# Mutating a minibinder against a PqqD family protein

The target is a PqqD family protein from an Anaerolineales bacterium.

Target sequence: MTETTRQPQIANDLIWRLLDNNAVVVSPHVGEVRVLNGIGTVIWQLLVEKKSPAQIEDFLVANYDVSHADAQKDIQDFIKDLADRGILIWDS

Starting binder: MTKEEFNELKKEAAIQFTVNYDDGVTLSLKQAIEIFLEFLKEEYGEDAEEYELYEEEDFASVSIENYDLYAELNKEDNVIYLLAVPKEQ

Structure prediction before any mutation:
């Protein structure tokens, strides 16, 4: 039960696309366009694929030169930043 | 265009966006206008297959059928502001 309550969800009214390997996210209800950097784009794409934070952490460690601790921090910082802006919503 | 003129246009804009970008990423004003045009097409049905972009140092604008679009590179805030101002009838 508690594991499923921590999954961030992409807000329903977003439009996004890639521009030269950077995700560009349009949030009409916030009035914001967010352009993500390389690592942010990878995390974003995995969230679009409905991967959990733990799965994203494993992916980053397997494919980049990062520790689990650093990957976890990067993911948590990314999710918090986008949630504070209404781009990601915690499932209830 | 001056910053004061842009700020007056904000009062008339029907749609406003702020473009924020993560570390190591920037957009040109042309790219920002192109993203705005895609949004208007998808959400409002505003089709602008042909347009002429006018650029200055920190400003860009384009006129389409129902809107005048404006972009400002605001170096103080480190963002691009986007406005869609409805045309008069």
């Amino acid at each position: 039960m508690t594991e499923t309550t921590r999954q961030p969800q992409i807000a329903n009214d977003l439009i996004w696309r890639l521009l030269d390997n950077n995700a560009v996210v349009v949030s009409p209800h916030v009035g914001e366009v967010r352009v993500l950097n390389g690592i942010g784009t990878v995390i974003w794409q995995l969230l679009v694929e409905k991967k959990s934070p733990a799965q994203i952490e494993d992916f980053l460690v397997a494919n980049y030169d990062v520790s689990h601790a650093d990957a976890q921090k990067d993911i948590q910082d990314f999710i918090k930043d986008l949630a504070d802006r209404g781009i990601l919503i915690w499932d209830s | 265009m001056t910053k004061e003129e842009f700020n007056e246009l904000k009062k008339e804009a029907a749609i406003q966006f702020t473009v924020n970008y993560d570390d190591g990423v920037t957009l040109s004003l042309k790219q920002a206008i192109e993203i705005f045009l895609e949004f208007l097409k998808e959400e409002y049905g505003e089709d602008a297959e042909e347009y002429e972009l006018y650029e200055e140092e920190d400003f860009a604008s384009v006129s389409i059928e129902n809107y005048d679009l404006y972009a400002e590179l605001n170096k103080e805030d480190n963002v691009i502001y986007l406005l869609a101002v409805p045309k008069e009838q």

All structures, and all verdicts on whether a mutation strengthens, weakens or maintains binding, are computed rather than measured.

## Round 1

F17L, N20D, V25P and Q31D together rate as a predicted loser for binding. Binder F17 lies against target V26, P28 and G31–V33, whereas leucine reaches only G31. On the same binder strand, D20 replaces a hydrogen bond to target E32 with a like-charge encounter. In the following loop, binder D22 loses its bonds to target R34 and V35, although D23 takes over the R34 salt bridge.

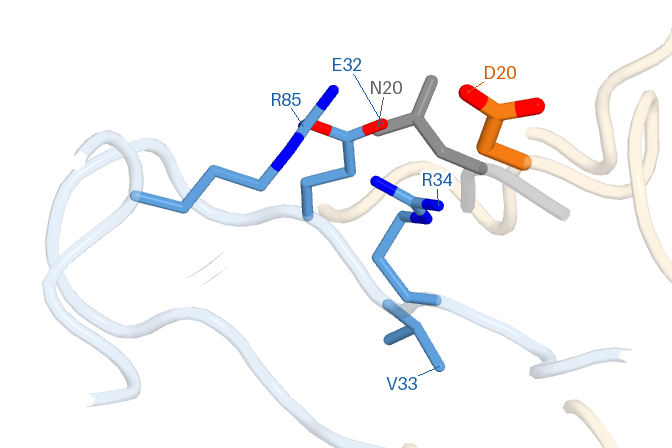
N20D near target E32 and R85, with the old side chain gray, the new one orange and target residues blue. Throughout, dashed lines are the polar contacts of just the one model drawn; the text counts only contacts that most of the models share.

## Round 2

For predicted binding, Q16V, F17N, N20D and E43P are very harmful. Binder position 17 again keeps only target G31. D20 forms a salt bridge with target R85 but leaves E32. In the binder's second helix, P43 and F39 both lose target I15, and proline may also distort the helix.

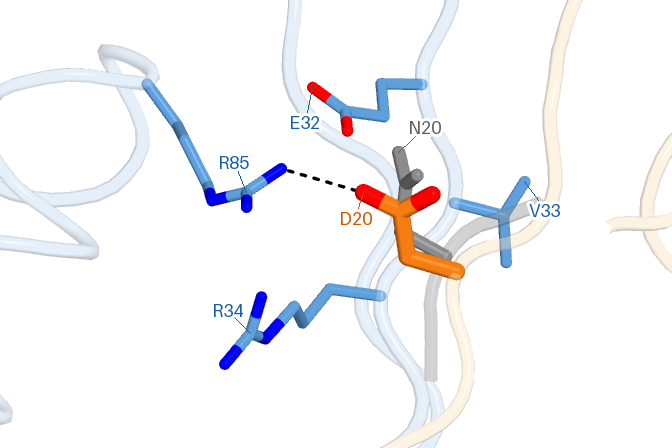
N20D with target E32, V33, R34 and R85.

## Round 3

Introduced into the starting design, still the incumbent, F17S and Y21W impair predicted binding. Serine hydrogen-bonds to the backbone of target G31 but gives up the ring's broad contact, probably a poor exchange. Binder W21, though larger than tyrosine, only grazes target V35.

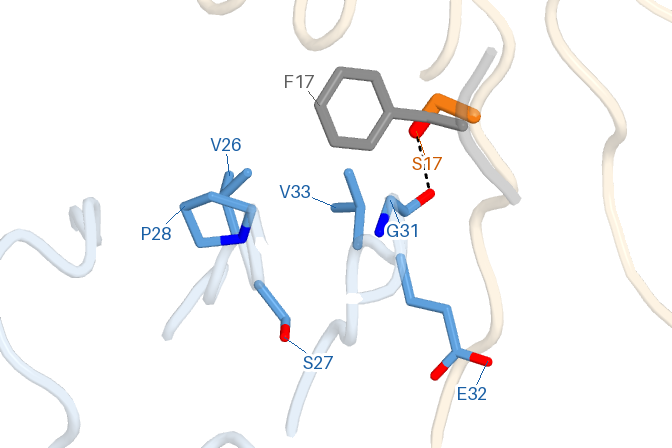
F17S beside target V26–P28 and G31–V33.

## Round 4

N20I, T26S and L27I make a predicted winner and become the incumbent. Binder I20 keeps the backbone bonds to target V33 and V35 and rests against both E32 and R34. Isoleucine favors strands and can cover the aliphatic stems of these charged residues, which may outweigh the lost hydrogen bond to E32. Binder S26 stays off the target and I27 retains V35.

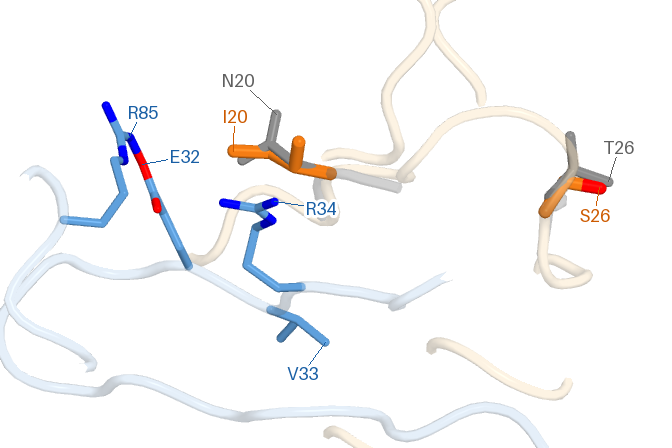
N20I and T26S, with target E32, V33, R34 and R85.

## Round 5

For modelled binding, Y21I and F39Y are beneficial, and both carry forward. Binder Y39 adds target I15 to its contacts with V26 and P28, while I21 largely withdraws from target V35. Wider coverage of the hydrophobic patch may help, but neither mutation is tested alone.

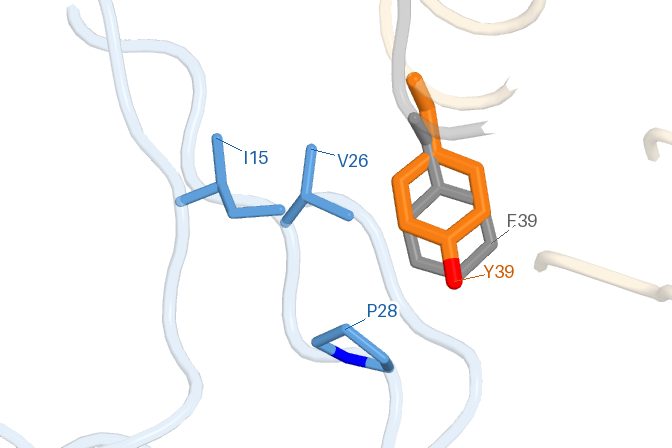
F39Y with target I15, V26 and P28.

## Round 6

Placed in the incumbent, V19F, I20V, I35Q and E43V sharply impair predicted binding. Binder F19 adds target V35, and V20 keeps isoleucine's partners. In the helix, however, polar Q35 only brushes target V24, and V43 and Y39 retreat from target I15. Looser helix packing is a plausible cause.

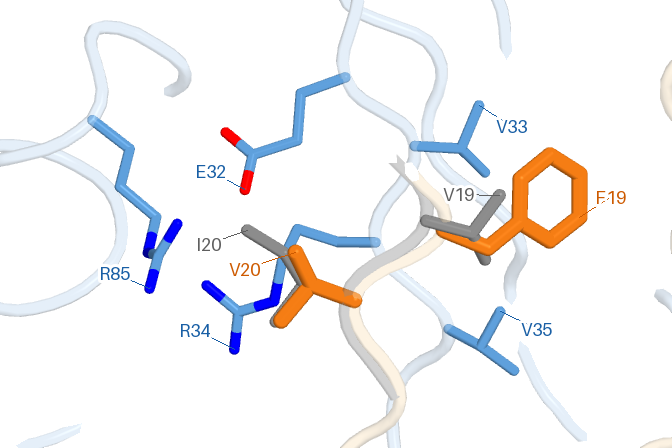
I20V and V19F with target E32–V35 and R85.

## Round 7

Q16D, T18E, D23S and Y39F rank as a predicted loser. Binder E18 preserves its backbone bonds to target G31 and V33 but brings a negative charge close to E32, which likely repels it. Binder F17 loses three partners, S23 drops the backbone bond to target N37, and F39 misses target I15.

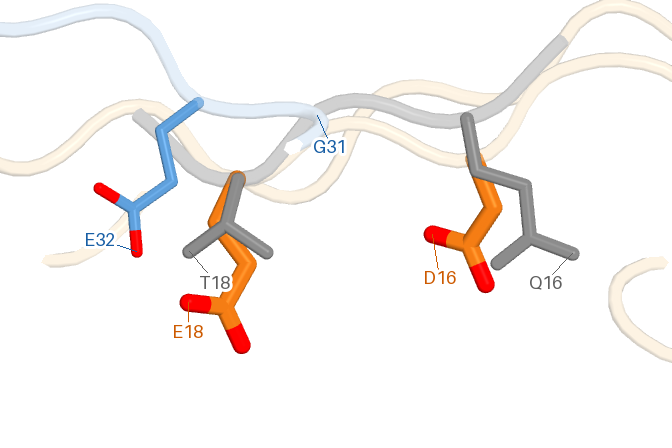
T18E and Q16D near target G31 and E32.

## Round 8

For predicted binding, K11E, I20D and Y39F are strongly detrimental. Binder D20 pairs with target R85 but no longer covers E32 and R34, suggesting that the salt bridge cannot replace that packing. Binder F39 retains only target P28, and position 11 stays outside the interface.

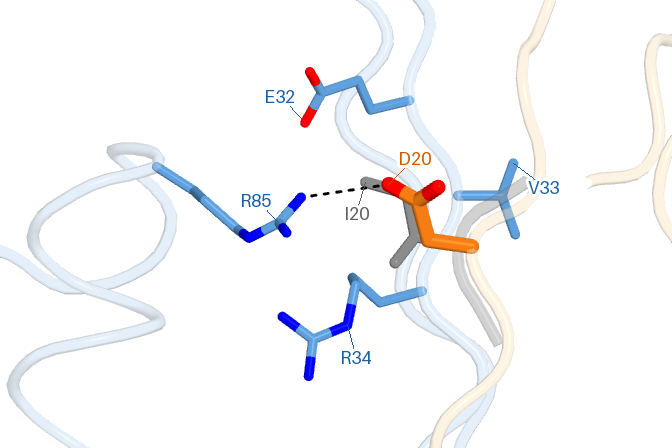
I20D with target E32, V33, R34 and R85.

## Round 9

Swapped into the incumbent, T18S, V19F and D22E greatly weaken predicted binding. The backbone bonds persist, as does the salt bridge from binder position 22 to target R34. The longer E22 approaches target D81, another acid, and binder F17 loses target P28 and E32. These modest shifts do not fully explain so large a drop.

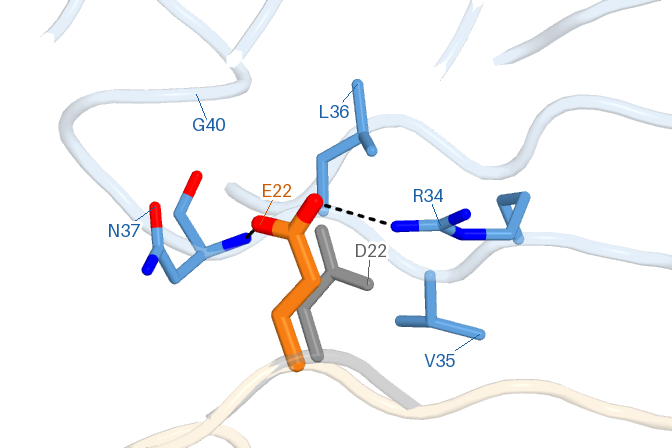
D22E with target R34–N37 and G40.

## Round 10

V19I, I20D, E43D and L83Y come out a predicted loser. Binder D20 again trades packing on target E32 and R34 for the R85 salt bridge. The shorter D43 leaves target I15, and binder F17 sheds three contacts. Binder I19 keeps target V33, while Y83 makes no steady contact.

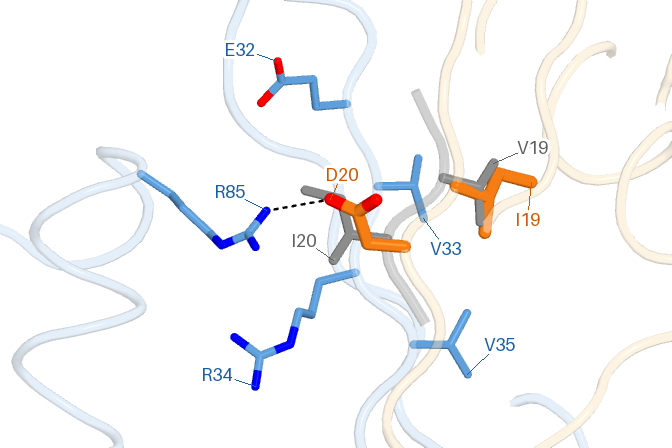
I20D and V19I with target E32–V35 and R85.

## Round 11

For computed binding, D23K and E42I are inconsequential, so the incumbent stays. Binder I42 gains a hydrophobic contact with target I15, while K23 loses the backbone bond to target N37. The effects may cancel, or both may be small.

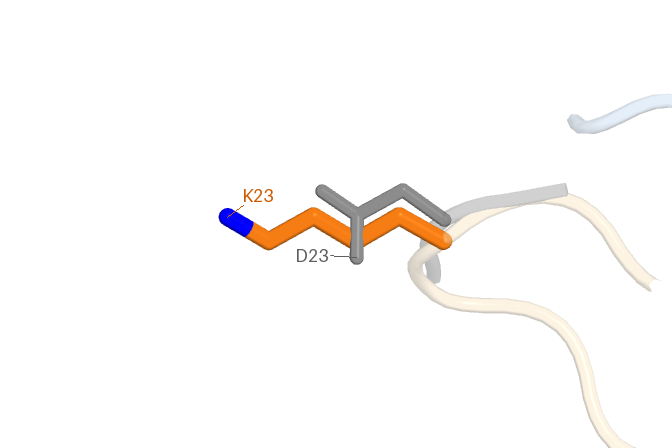
D23K, with no target residue near enough to be drawn.

## Round 12

Added to the incumbent, D23N, V25R, Q31L and I35L severely impair predicted binding. The binder has no reliably modelled placement, so new contacts cannot explain the result. The replaced binder residues had met target N37 and N22 from the loop, and L19 and V24 from the helix.

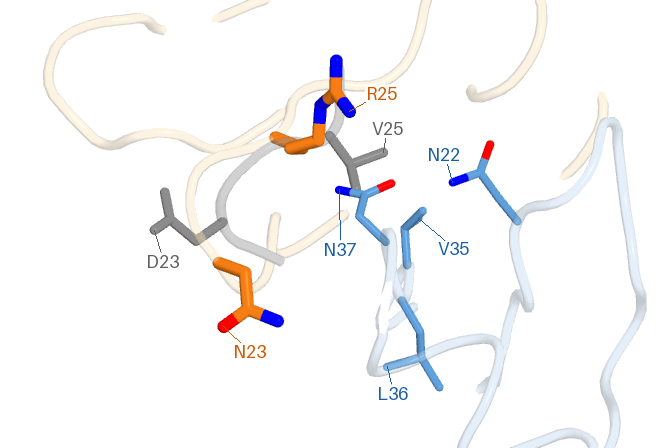
V25R and D23N with target N22 and V35–N37.

## Round 13

Q16N, F17I, I20K and Q31F rate as a heavy predicted loser. Binder I17 reaches only target G31, again suggesting that hydrophobicity without a ring is insufficient there. Binder K20 forms a salt bridge with target E32 but sits near the positive R85. With both charges around this position, either sign risks repulsion.

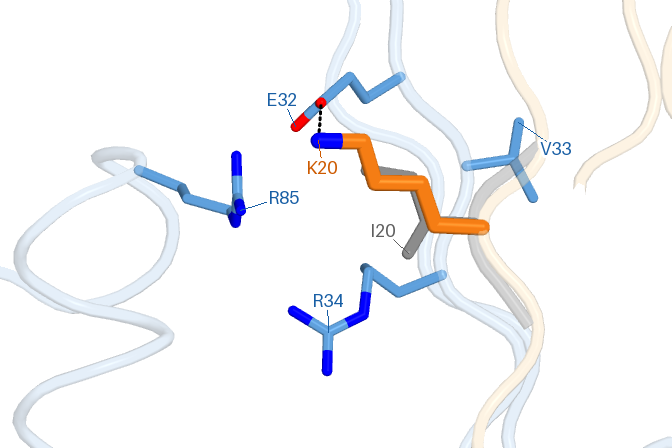
I20K with target E32, V33, R34 and R85.

## Round 14

For predicted binding, I20V, I27A and Y39K are very damaging. Binder V20 keeps its contacts, but the small A27 loses target V35. K39 leaves target I15 and P28 and only skims V26, and binder F17 loses three partners. Lost hydrophobic coverage probably accounts for much of the decline.

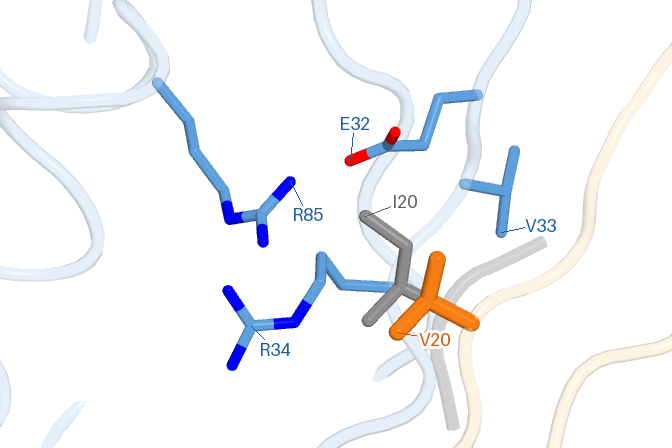
I20V with target E32, V33, R34 and R85.

## Round 15

Swapped in together, A14E, V25A, E42I and V79T boost predicted binding and form the new incumbent. Binder A25 exchanges target N22 for V35 while keeping N37. I42 picks up target I15 as binder Y39 and E43 release it, and E14 and T79 lie off the interface. Since E42I also appears in neutral round 11, the gain cannot be assigned to it alone.

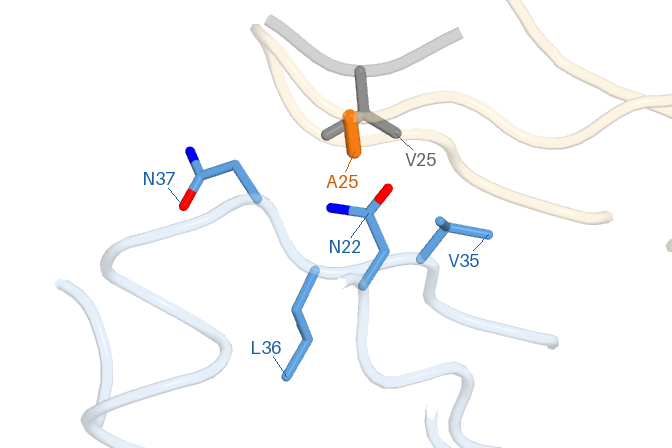
V25A with target N22 and V35–N37.

## Round 16

D23K, E38W, Y39F and E43K emerge as a predicted winner and are retained. Binder W38 gives up a salt bridge with target R17 but spreads across I15, W16 and R17, a surface suited to a large ring. Binder F39 covers target I15, V26 and P28, where the tyrosine had been left with only P28. K43 hydrogen-bonds to the backbone of target D13, and K23 keeps the bond to target N37. Y39F also appears in losing rounds 7 and 8, so its value may depend on the accompanying mutations.

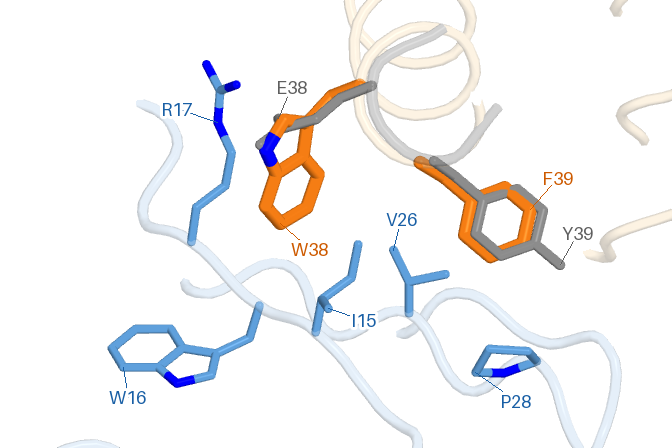
E38W and Y39F with target I15–R17, V26 and P28.

## Round 17

For modelled binding, I20L, D22F, G24D and I27L are harmful. Binder F22 adds packing against target R34 and F78 but forfeits the R34 salt bridge, which may matter more. L20 keeps isoleucine's contacts, D24 has no steady partner, and L27 loses target L19.

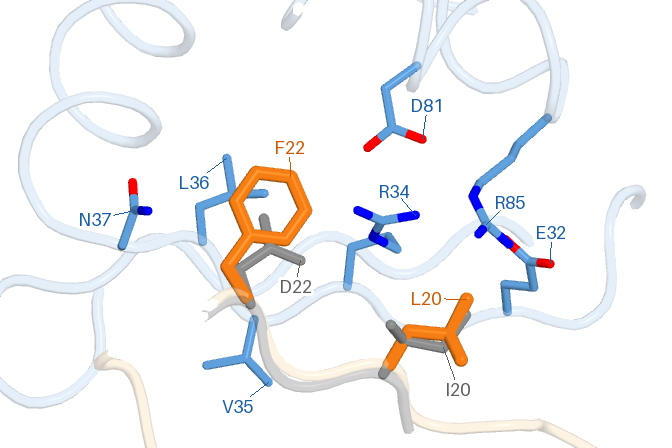
D22F and I20L with target E32, R34–N37, D81 and R85.

## Round 18

Placed in the incumbent, F17Y, Q31G, I35Y and I42L markedly reduce predicted binding. Binder Y17 loses target V26 and P28, while the bulkier Y35 extends to V26 and V33, possibly crowding it. Binder G31 and L42 largely release target L19 and I15, respectively, and glycine may also destabilize the helix.

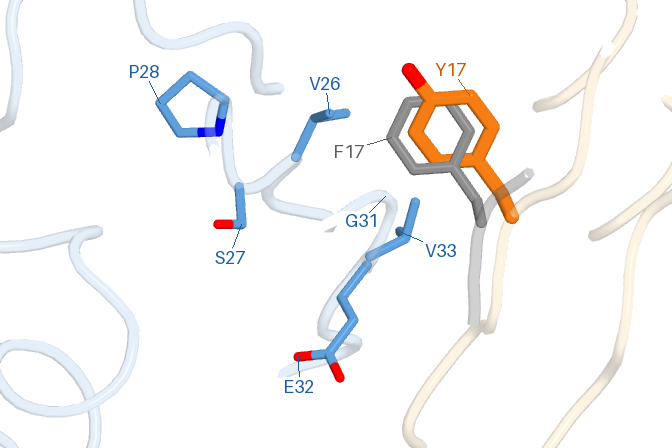
F17Y beside target V26–P28 and G31–V33.

## Round 19

V19S and F39W rank as a predicted loser by a wide margin. Binder W39 retains target I15, V26 and P28, but S19 scarcely reaches target V33. Losing that nonpolar contact may be costly, or tryptophan may fit poorly; the pair does not separate these explanations.

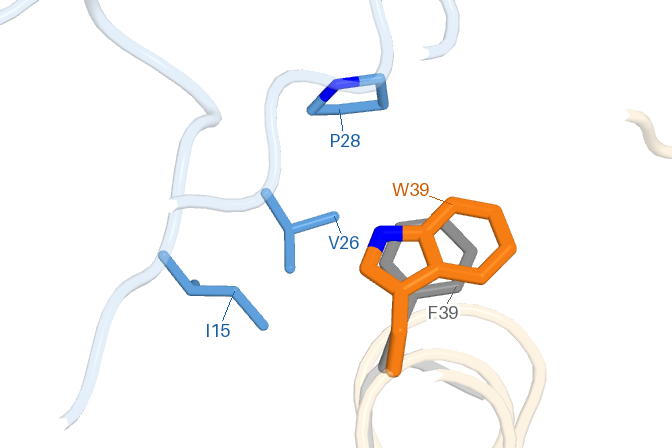
F39W with target I15, V26 and P28.

## The best design

The best design combines rounds 4, 5, 15 and 16. It is predicted to bind far better than the start, with a confidently modelled interface.

Final sequence: MTKEEFNELKKEAEIQFTVIIDKGASISLKQAIEIFLWFLKIKYGEDAEEYELYEEEDFASVSIENYDLYAELNKEDNTIYLLAVPKEQ

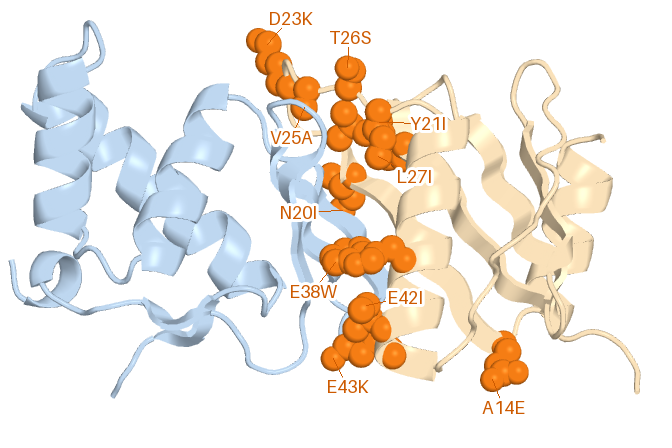
The final complex, with the target pale blue, the binder pale orange and side chains that differ from the start as orange spheres.

## What the target wants

The predictions favor a binder strand paired with target G31–V35 through backbone bonds from positions 18, 20 and 22. Along it, they favor phenylalanine at 17 against target V26 and P28, valine at 19 against V33, isoleucine at 20 across E32 and R34, and aspartate at 22 opposite R34. In the loop, small A25 and hydrophobic I27 cover target V35.

On the helix, the favored pattern is mostly nonpolar: binder I35 against target V24 and R17, W38 across I15–R17, phenylalanine or tyrosine at 39 over V26 and P28, and I42 on I15. Binder K43 adds a hydrogen bond at the edge.

Every design that replaces binder F17, V19, D22 or I35, puts a charge at 20, or adds an acid at 18 has weaker predicted binding. Because mutations always come in groups, these preferences are inferences rather than isolated effects.